# Mutations in an antibody Fv modelled against ThiS

The target was the bacterial thiamine biosynthesis protein ThiS: MAQETSGELKLTVNGEMRRIAAGATIADLVESLGLNPQKVAVEHNAEIAPRSTLADVALADGDVLEIVHFVGGG

Starting Fv, with each chain numbered sequentially: VH: QVQLLQGGAGLLKPSETLSLTCAVYGGSVSDYDWSWIRQPPGKGLEWIGEIDTDGKTYYNPSLESRISISVDTSKNQVFLRVRFVTAADTAVYFCSGTLLEDTSGEVETIWGQGTMVTVSS VL: DIVMTQSPLSLPVTPGEPASISCRSSQSLLDPVGQNQLVWYLQKPGQAPHLLIYLASRRFSGVPGRFSGSGSGTDFTLKISRVEVEDVGVYYCMQIFETPYTFGQGTKLEIK

Predicted complex (target, then binder):
Amino acid sequence: MAQETSGELKLTVNGEMRRIAAGATIADLVESLGLNPQKVAVEHNAEIAPRSTLADVALADGDVLEIVHFVGGG
Amino acid sequence: QVQLLQGGAGLLKPSETLSLTCAVYGGSVSDYDWSWIRQPPGKGLEWIGEIDTDGKTYYNPSLESRISISVDTSKNQVFLRVRFVTAADTAVYFCSGTLLEDTSGEVETIWGQGTMVTVSS
Amino acid sequence: DIVMTQSPLSLPVTPGEPASISCRSSQSLLDPVGQNQLVWYLQKPGQAPHLLIYLASRRFSGVPGRFSGSGSGTDFTLKISRVEVEDVGVYYCMQIFETPYTFGQGTKLEIK
């Protein structure tokens, strides 16, 4: 019997719980936070997610992400 | 080790166009967000604008549409142009590059030596 | 524009003594991932600014451990636990939360 889901994923981002639609990528998460995926560094489940791959990596329920956001400015 | 060397004209008359360059050695201009910051003599710092790694530009509204920032990857250089200069544009102009390391989350930052620009009154 | 306000603007110190510089922003610098987009620079006489602290509290590579940053939201502090002669210069806070990025007025640290 297939388990029903809410269509949302529960993630931990920088130690805080967050929700996002099933099917979202890491880049989708970053954009949903109002951040530029080109201006972050991401660890996904304790592994480096290279910036070039963020749009290709699908999120899963229970994923843990550490995001460093730093813009230029000098 | 990445180093920046600034160039361009330092003495201008009112209404001329200021053109400054920032040449990148020991690294690729494409890897950094580039900012220009200026400092009038004896005064504080003012952010002018930046160009990020995907080529988007952000300009301080206080300088209106007089400025442009661009990158030339074939020359490995960053440029600043300021049109219609006045005495108020007299300042030391700095270029600065910033890179957020993908693999460590650490920040790298580099600064040019600064170029003094004087606009005669 | 976000206004950045530093105090004091002039800070005479005796070598070996601590120093503290306040920086306040007109709005919160806390970003959506819980990081304060606040940096501290030192500009030594005749030099370009160089980065001391980023994300309010992270020490940049090569910066001595006597420098520390703290604060969150709108109130930030740079501390020097024991001032040394080479620490002379002007200290700037800068917000990088939203464009245009803006600096505080600067705090001139000098030996008395």

All structures and binding outcomes were computed, and none was measured experimentally.

## Variant 1: heavy-chain V107F; light-chain P32R, V33A

Heavy-chain V107 contacted target F70, while light-chain P32 and V33 lay against a hydrophobic patch comprising target L33, L35 and I67. The calculation disfavored the variant. F107 still met F70, but the light-chain pair lost L35 and I67 despite retaining their backbone hydrogen bonds. Poorer coverage of the patch may have contributed.

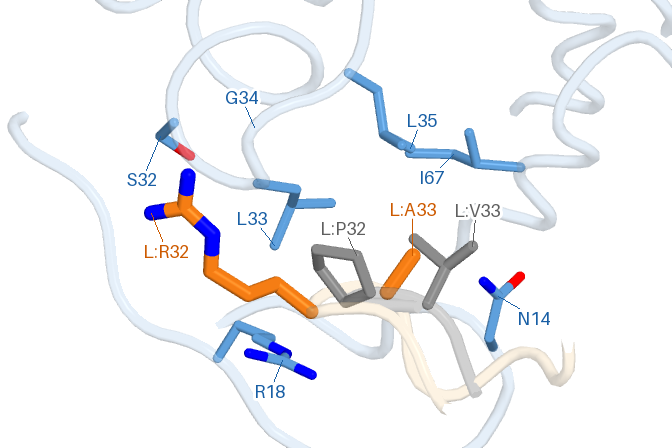
Light-chain V33A and P32R near target N14, R18, L33, L35 and I67, with old side chains gray, new ones orange and target residues blue. Throughout, dashed lines are the polar contacts of just the one model drawn; the discussion ignores those that don't recur across predictions.

## Variant 2: light-chain V33I

V33 contacted target L35 and I67 and formed a backbone hydrogen bond to N14. Predicted binding was essentially unchanged. Isoleucine also reached target L33 but lost the hydrogen bond, possibly an even trade. The starting design remained the current lead.

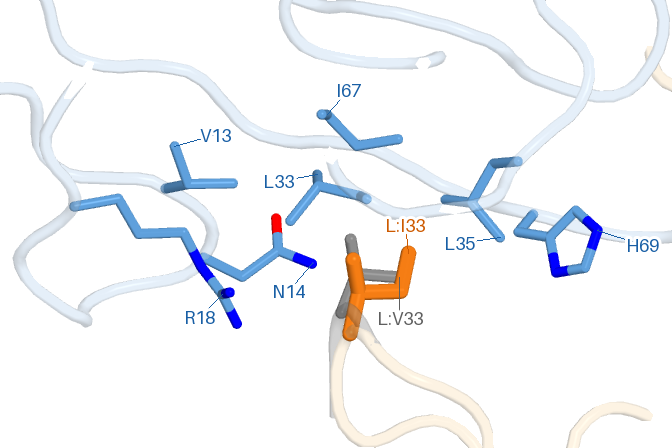
Light-chain V33I with target N14, L33, L35 and I67.

## Variant 3: heavy-chain D33E, S35T; light-chain R58M, Y101K

Light-chain Y101 rested against V71 and G73 in the target's C-terminal tail. Heavy-chain D33 and S35 only grazed that tail, and light-chain R58 grazed target V68. The calculation showed no preference, and the mutations were dropped. E33 and K101 hydrogen-bonded to the tail backbone and T35 met G73, perhaps merely compensating for the lost aromatic packing.

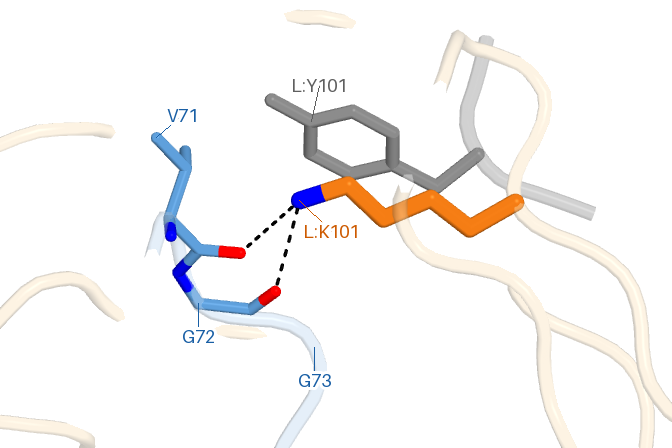
Light-chain Y101K with target V71, G72 and G73.

## Variant 4: heavy-chain S35M, D102Y, V107L; light-chain L55F

Heavy-chain D102 contacted target P50 and R51, and S35 skirted the tail. Heavy-chain V107 and light-chain L55 both touched target F70. The variant was strongly disfavored. No reliable binding arrangement emerged, so contacts could not explain the result, although enlarging all four side chains may have crowded the site.

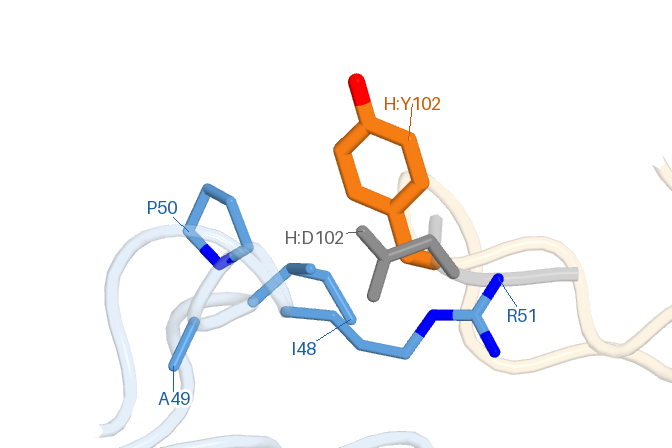
Heavy-chain D102Y with target I48, P50 and R51.

## Variant 5: heavy-chain G105M

G105, in CDR-H3, made only marginal contact with target A41 and V68. This mutation was predicted to strengthen binding, and the variant became the current lead. Methionine spread across target A41, V42, E43, I48, E66 and V68. Its flexible, nonpolar side chain probably covered strand surface that glycine had left exposed, outweighing some packing lost elsewhere.

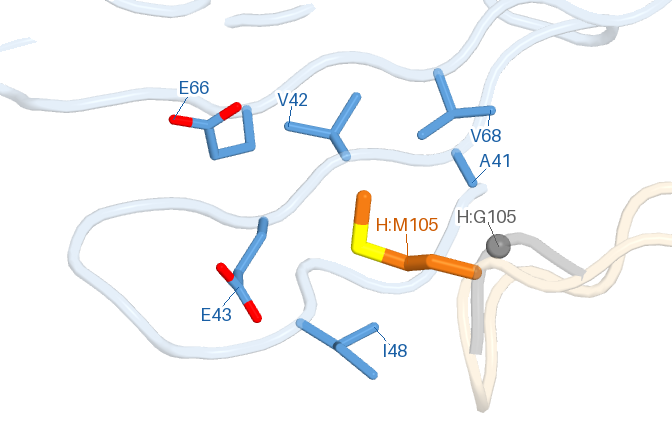
Heavy-chain G105M with target A41, V42, E43, I48, E66 and V68.

## Variant 6: heavy-chain D54S, T109N; light-chain F60A, Y101F

Heavy-chain D54 and T109 brushed target N36 and G74, respectively. Light-chain Y101 contacted target G72 and G73, while F60 had no consistent partner. The modelled interface improved, and all four mutations entered the current lead.

F101 retained G73, and N109 hydrogen-bonded to the G74 backbone. Heavy-chain W47 and S96 also gained bonds to the tail, although heavy-chain S35 lost its own. Since glycine offers only backbone atoms, better tail anchoring was a plausible explanation, but no mutation was isolated.

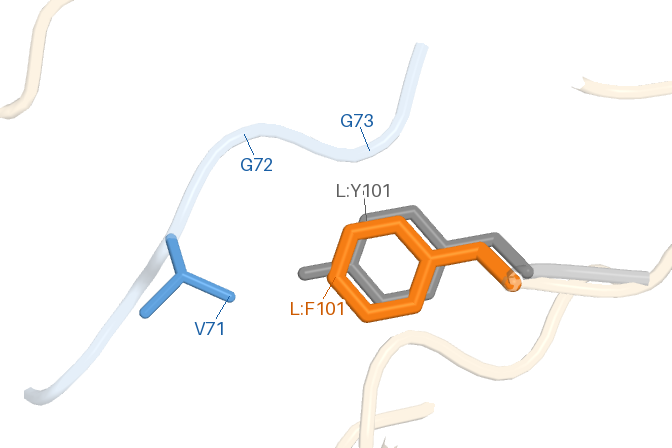
Light-chain Y101F with target V71, G72 and G73.

## Variant 7: light-chain L55Q

L55, in CDR-L2, sat against target F70. The modelled interface deteriorated. Glutamine exchanged that contact for a hydrogen bond to the target H69 backbone, and some tail packing disappeared. The polar bond apparently could not replace a nonpolar neighbor for the aromatic ring.

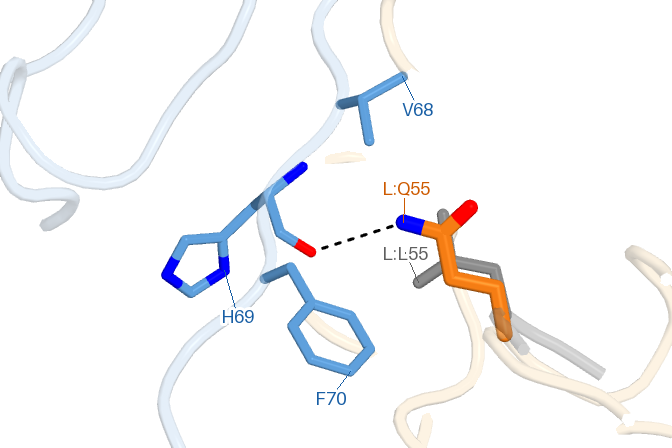
Light-chain L55Q with target V68, H69 and F70.

## Variant 8: heavy-chain T98L

T98, in CDR-H3, contacted target F70 and G72. Leucine was disfavored by the calculation. It additionally reached V71, but heavy-chain W47 and E50 lost their hydrogen bonds to the G73 backbone. The larger side chain may have nudged the tail out of position.

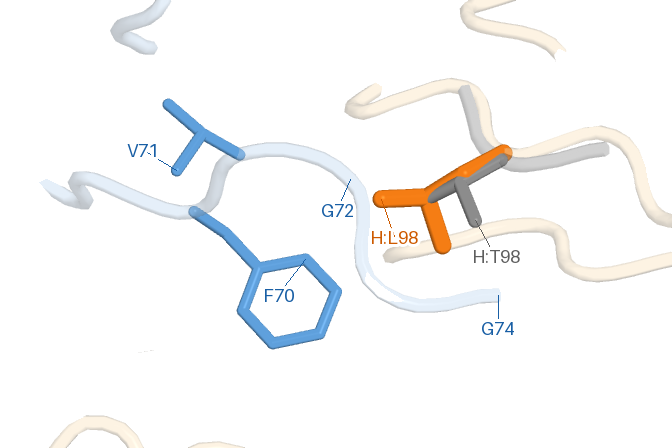
Heavy-chain T98L with target F70, V71, G72 and G74.

## Variant 9: heavy-chain L100I; light-chain Q37H, I96T

Heavy-chain L100 covered target V40, A41 and V68. Light-chain Q37 hydrogen-bonded to the target H69 backbone, and I96 contacted F70. Together, the mutations were predicted to weaken binding. I100 lost V40, H37 touched H69 without the bond, and T96 left F70 for V71 and G72. Any of these losses could have outweighed the new bond from T96 to the V71 backbone.

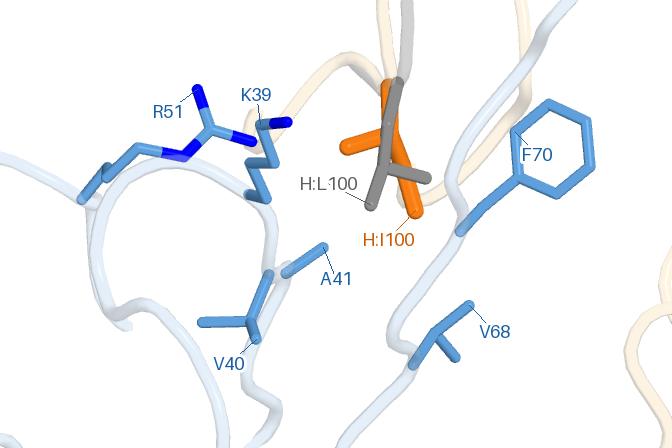
Heavy-chain L100I with target V40, A41, R51 and V68.

## Variant 10: heavy-chain T98N, M105L; light-chain Q37W, V39G

Heavy-chain T98 and light-chain V39 flanked target F70, light-chain Q37 bonded to the H69 backbone, and heavy-chain M105 covered the strand surface. The modelled interface deteriorated sharply. L105 preserved methionine's contacts, but N98 and G39 lost F70, and W37 lay against H69 and F70 without the hydrogen bond. Disrupted surroundings for these two target residues seemed the likeliest cause.

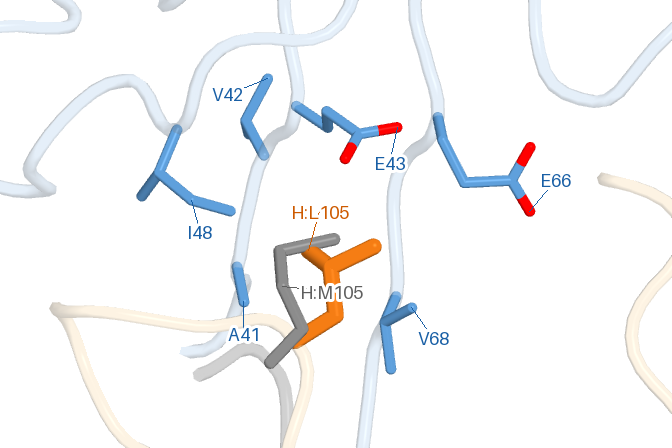
Heavy-chain M105L with target A41, V42, E43, I48, E66 and V68.

## Variant 11: heavy-chain Y58N

Y58, in CDR-H2, only grazed target K39. The modelled interface was about as good as before, and the current lead was kept. Asparagine had no persistent target contact, consistent with a peripheral position contributing little.

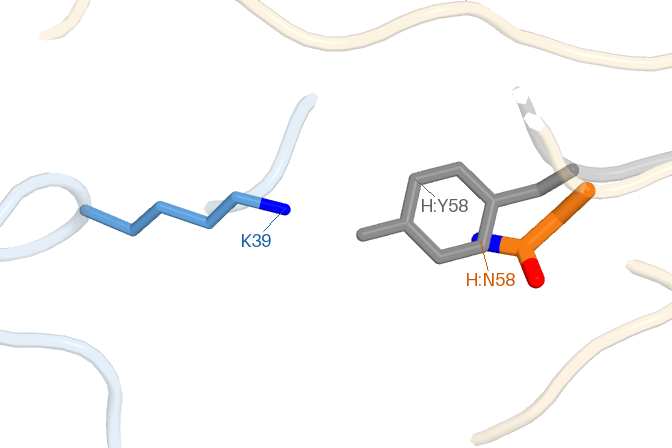
Heavy-chain Y58N with target K39.

## Variant 12: heavy-chain S96F, E101I, D102N

S96 hydrogen-bonded to the target G74 backbone, E101 brushed A41 and R51, and D102 formed a salt bridge with R51. Weaker binding was predicted. Neutral N102 kept its packing and backbone contact but lost the salt bridge. F96 touched G73 and G74 without hydrogen bonding, and heavy-chain W47 and N109 also lost their bonds to the tail. Both charge removal and tail crowding may have mattered.

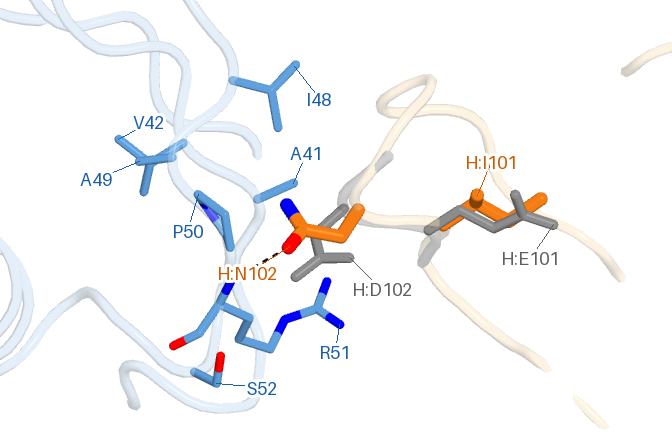
Heavy-chain D102N and E101I with target A41, P50 and R51.

## Variant 13: heavy-chain V107I; light-chain Q37V, F101Y

Heavy-chain V107 contacted target F70, light-chain Q37 bonded to the H69 backbone, and light-chain F101 touched G73. This combination was disfavored. I107 and Y101 kept their partners, whereas V37 lost contact and neighboring light-chain Q35 lost its bond to the target I67 backbone. Removing the glutamine amide offered one likely explanation.

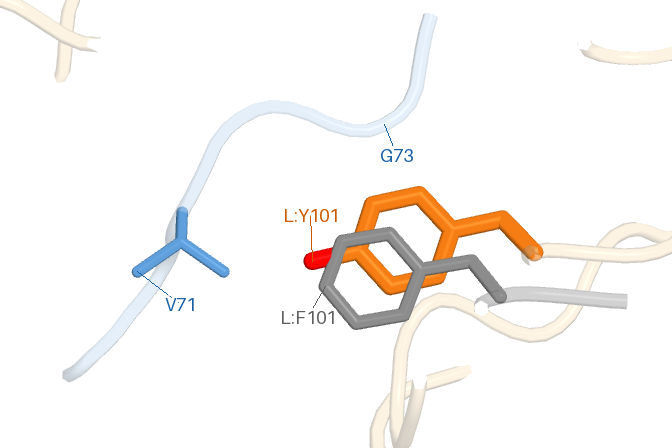
Light-chain F101Y with target V71 and G73.

## Variant 14: heavy-chain M105G, N109D; light-chain V33I, Q35N

Heavy-chain M105 covered the strand surface, and N109 bonded to target G74. Light-chain V33 contacted target L33 and L35, while Q35 bonded to the I67 and H69 backbone. The variant was predicted to weaken binding. I33 added I67, but glycine surrendered most of methionine's packing, D109 lost its bond, and the shorter N35 reached only H69. Given variant 5, removing methionine probably contributed.

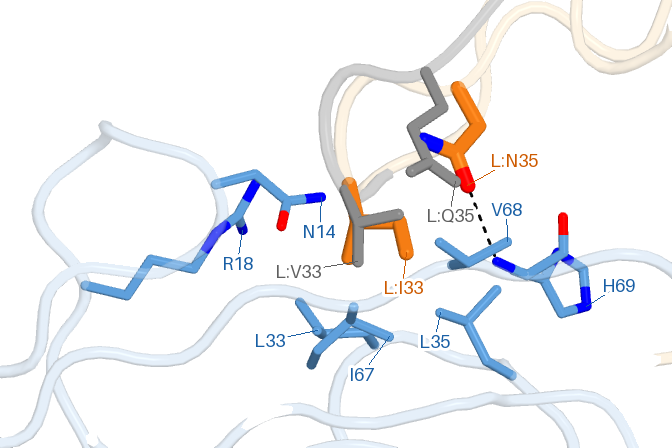
Light-chain V33I and Q35N with target L33, L35, I67 and H69.

## Variant 15: light-chain F101M

F101, in CDR-L3, rested against target G73. The calculation rated methionine about equally, leaving the current lead in place. The G73 contact persisted while heavy-chain hydrogen bonds to the tail rearranged, suggesting that an aromatic ring was unnecessary here.

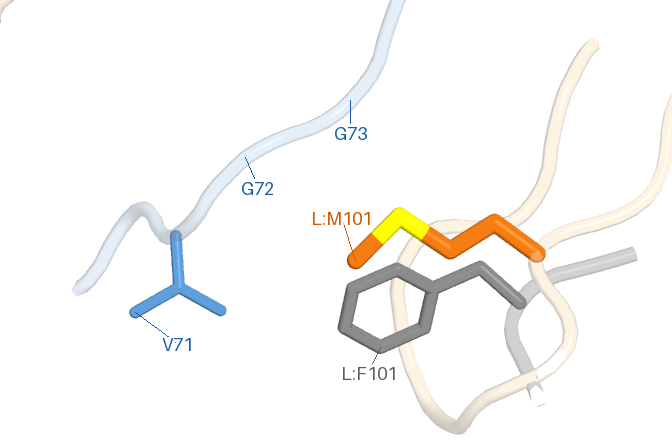
Light-chain F101M with target V71, G72 and G73.

## Variant 16: light-chain V39I

V39, in CDR-L1, contacted target F70. Predicted binding held roughly steady, and the mutation was not retained. Isoleucine touched the same ring, and its extra carbon apparently added nothing useful.

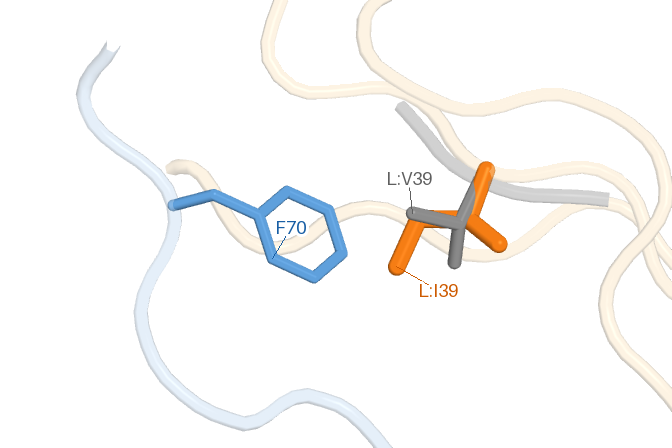
Light-chain V39I with target F70.

## Variant 17: heavy-chain D102E, S104T; light-chain L38F

Heavy-chain D102 contacted target P50 and engaged R51 through a salt bridge and a hydrogen bond to its backbone. Heavy-chain S104 grazed target I48, and light-chain L38 had no regular partner. The calculation favored this variant, which became the current lead. E102 reproduced aspartate's interactions, and neither T104 nor F38 contacted the target consistently. The contacts did not explain the gain, though better salt-bridge geometry or loop support was possible.

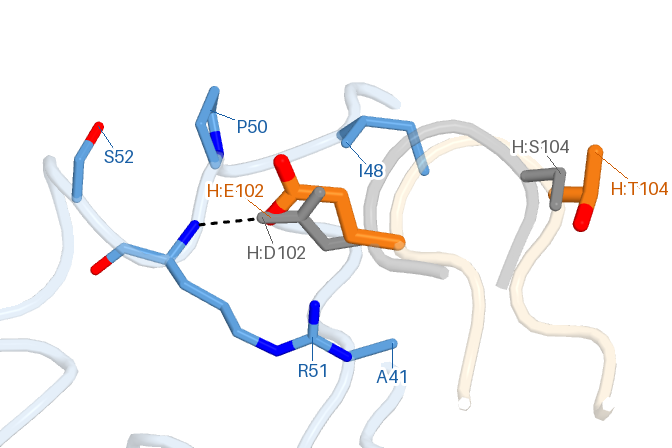
Heavy-chain D102E and S104T with target I48, P50 and R51.

## Variant 18: light-chain V39L

V39 still bordered target F70. The modelled interface neither improved nor deteriorated appreciably, and valine was kept. Leucine maintained the contact, and heavy-chain L100 also reached the ring. As with isoleucine, the position seemed to tolerate a somewhat larger aliphatic residue without benefit.

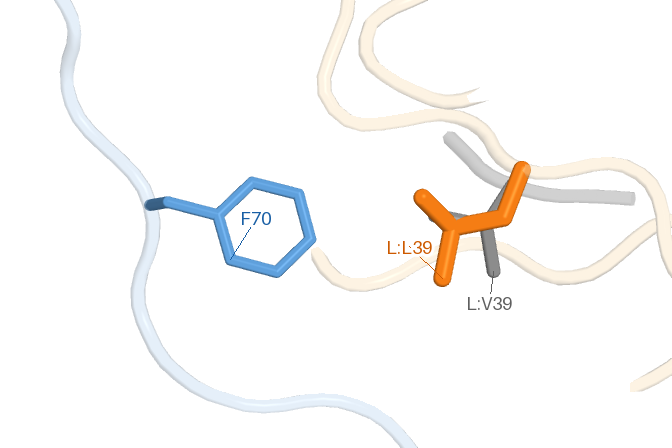
Light-chain V39L with target F70.

## Final design and target preferences

Variant 17 was the best design overall, carrying heavy-chain D54S, D102E, S104T, G105M and T109N with light-chain L38F, F60A and Y101F. The calculation strongly favored it over the starting Fv, although its predicted interface was only moderately certain.

Final sequence: VH: QVQLLQGGAGLLKPSETLSLTCAVYGGSVSDYDWSWIRQPPGKGLEWIGEIDTSGKTYYNPSLESRISISVDTSKNQVFLRVRFVTAADTAVYFCSGTLLEETTMEVENIWGQGTMVTVSS VL: DIVMTQSPLSLPVTPGEPASISCRSSQSLLDPVGQNQFVWYLQKPGQAPHLLIYLASRRASGVPGRFSGSGSGTDFTLKISRVEVEDVGVYYCMQIFETPFTFGQGTKLEIK

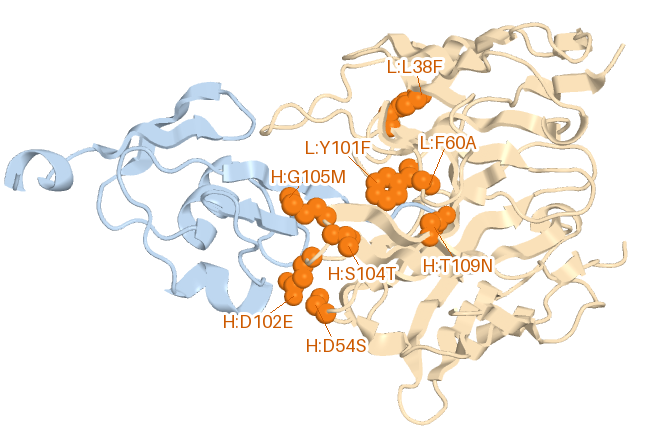
The final complex, with the target pale blue, the binder pale orange and side chains differing from the start as orange spheres.

The predictions favored nonpolar coverage of the target's strand surface around A41 and V68, supplied by heavy-chain L100 and M105. Methionine at 105 was the only mutation favored on its own. Around target F70, they favored retaining heavy-chain T98 and V107 and light-chain V39, Y54, L55 and I96. Light-chain position 39 also accepted isoleucine or leucine, and light-chain position 33 accepted valine or isoleucine against target L33 and L35.

The favored designs paired exposed target backbone with polar side chains: light-chain Q35 and Q37 at I67 and H69, and heavy-chain W47, E50, S96 and N109 and light-chain Y41 along G73 and G74. Light-chain position 101 accommodated phenylalanine or methionine beside G73. Acidic heavy-chain residues met the target's basic ones, with D52 at K39 and aspartate or glutamate at position 102 facing R51.

The clearest changes to avoid were glutamine at light-chain 55 and leucine at heavy-chain 98, each disfavored alone. With less certainty, because these came in combinations, the predictions also argued against replacing light-chain Q37, removing the charge at heavy-chain 102, and placing bulky side chains where small polar ones lined the glycine tail.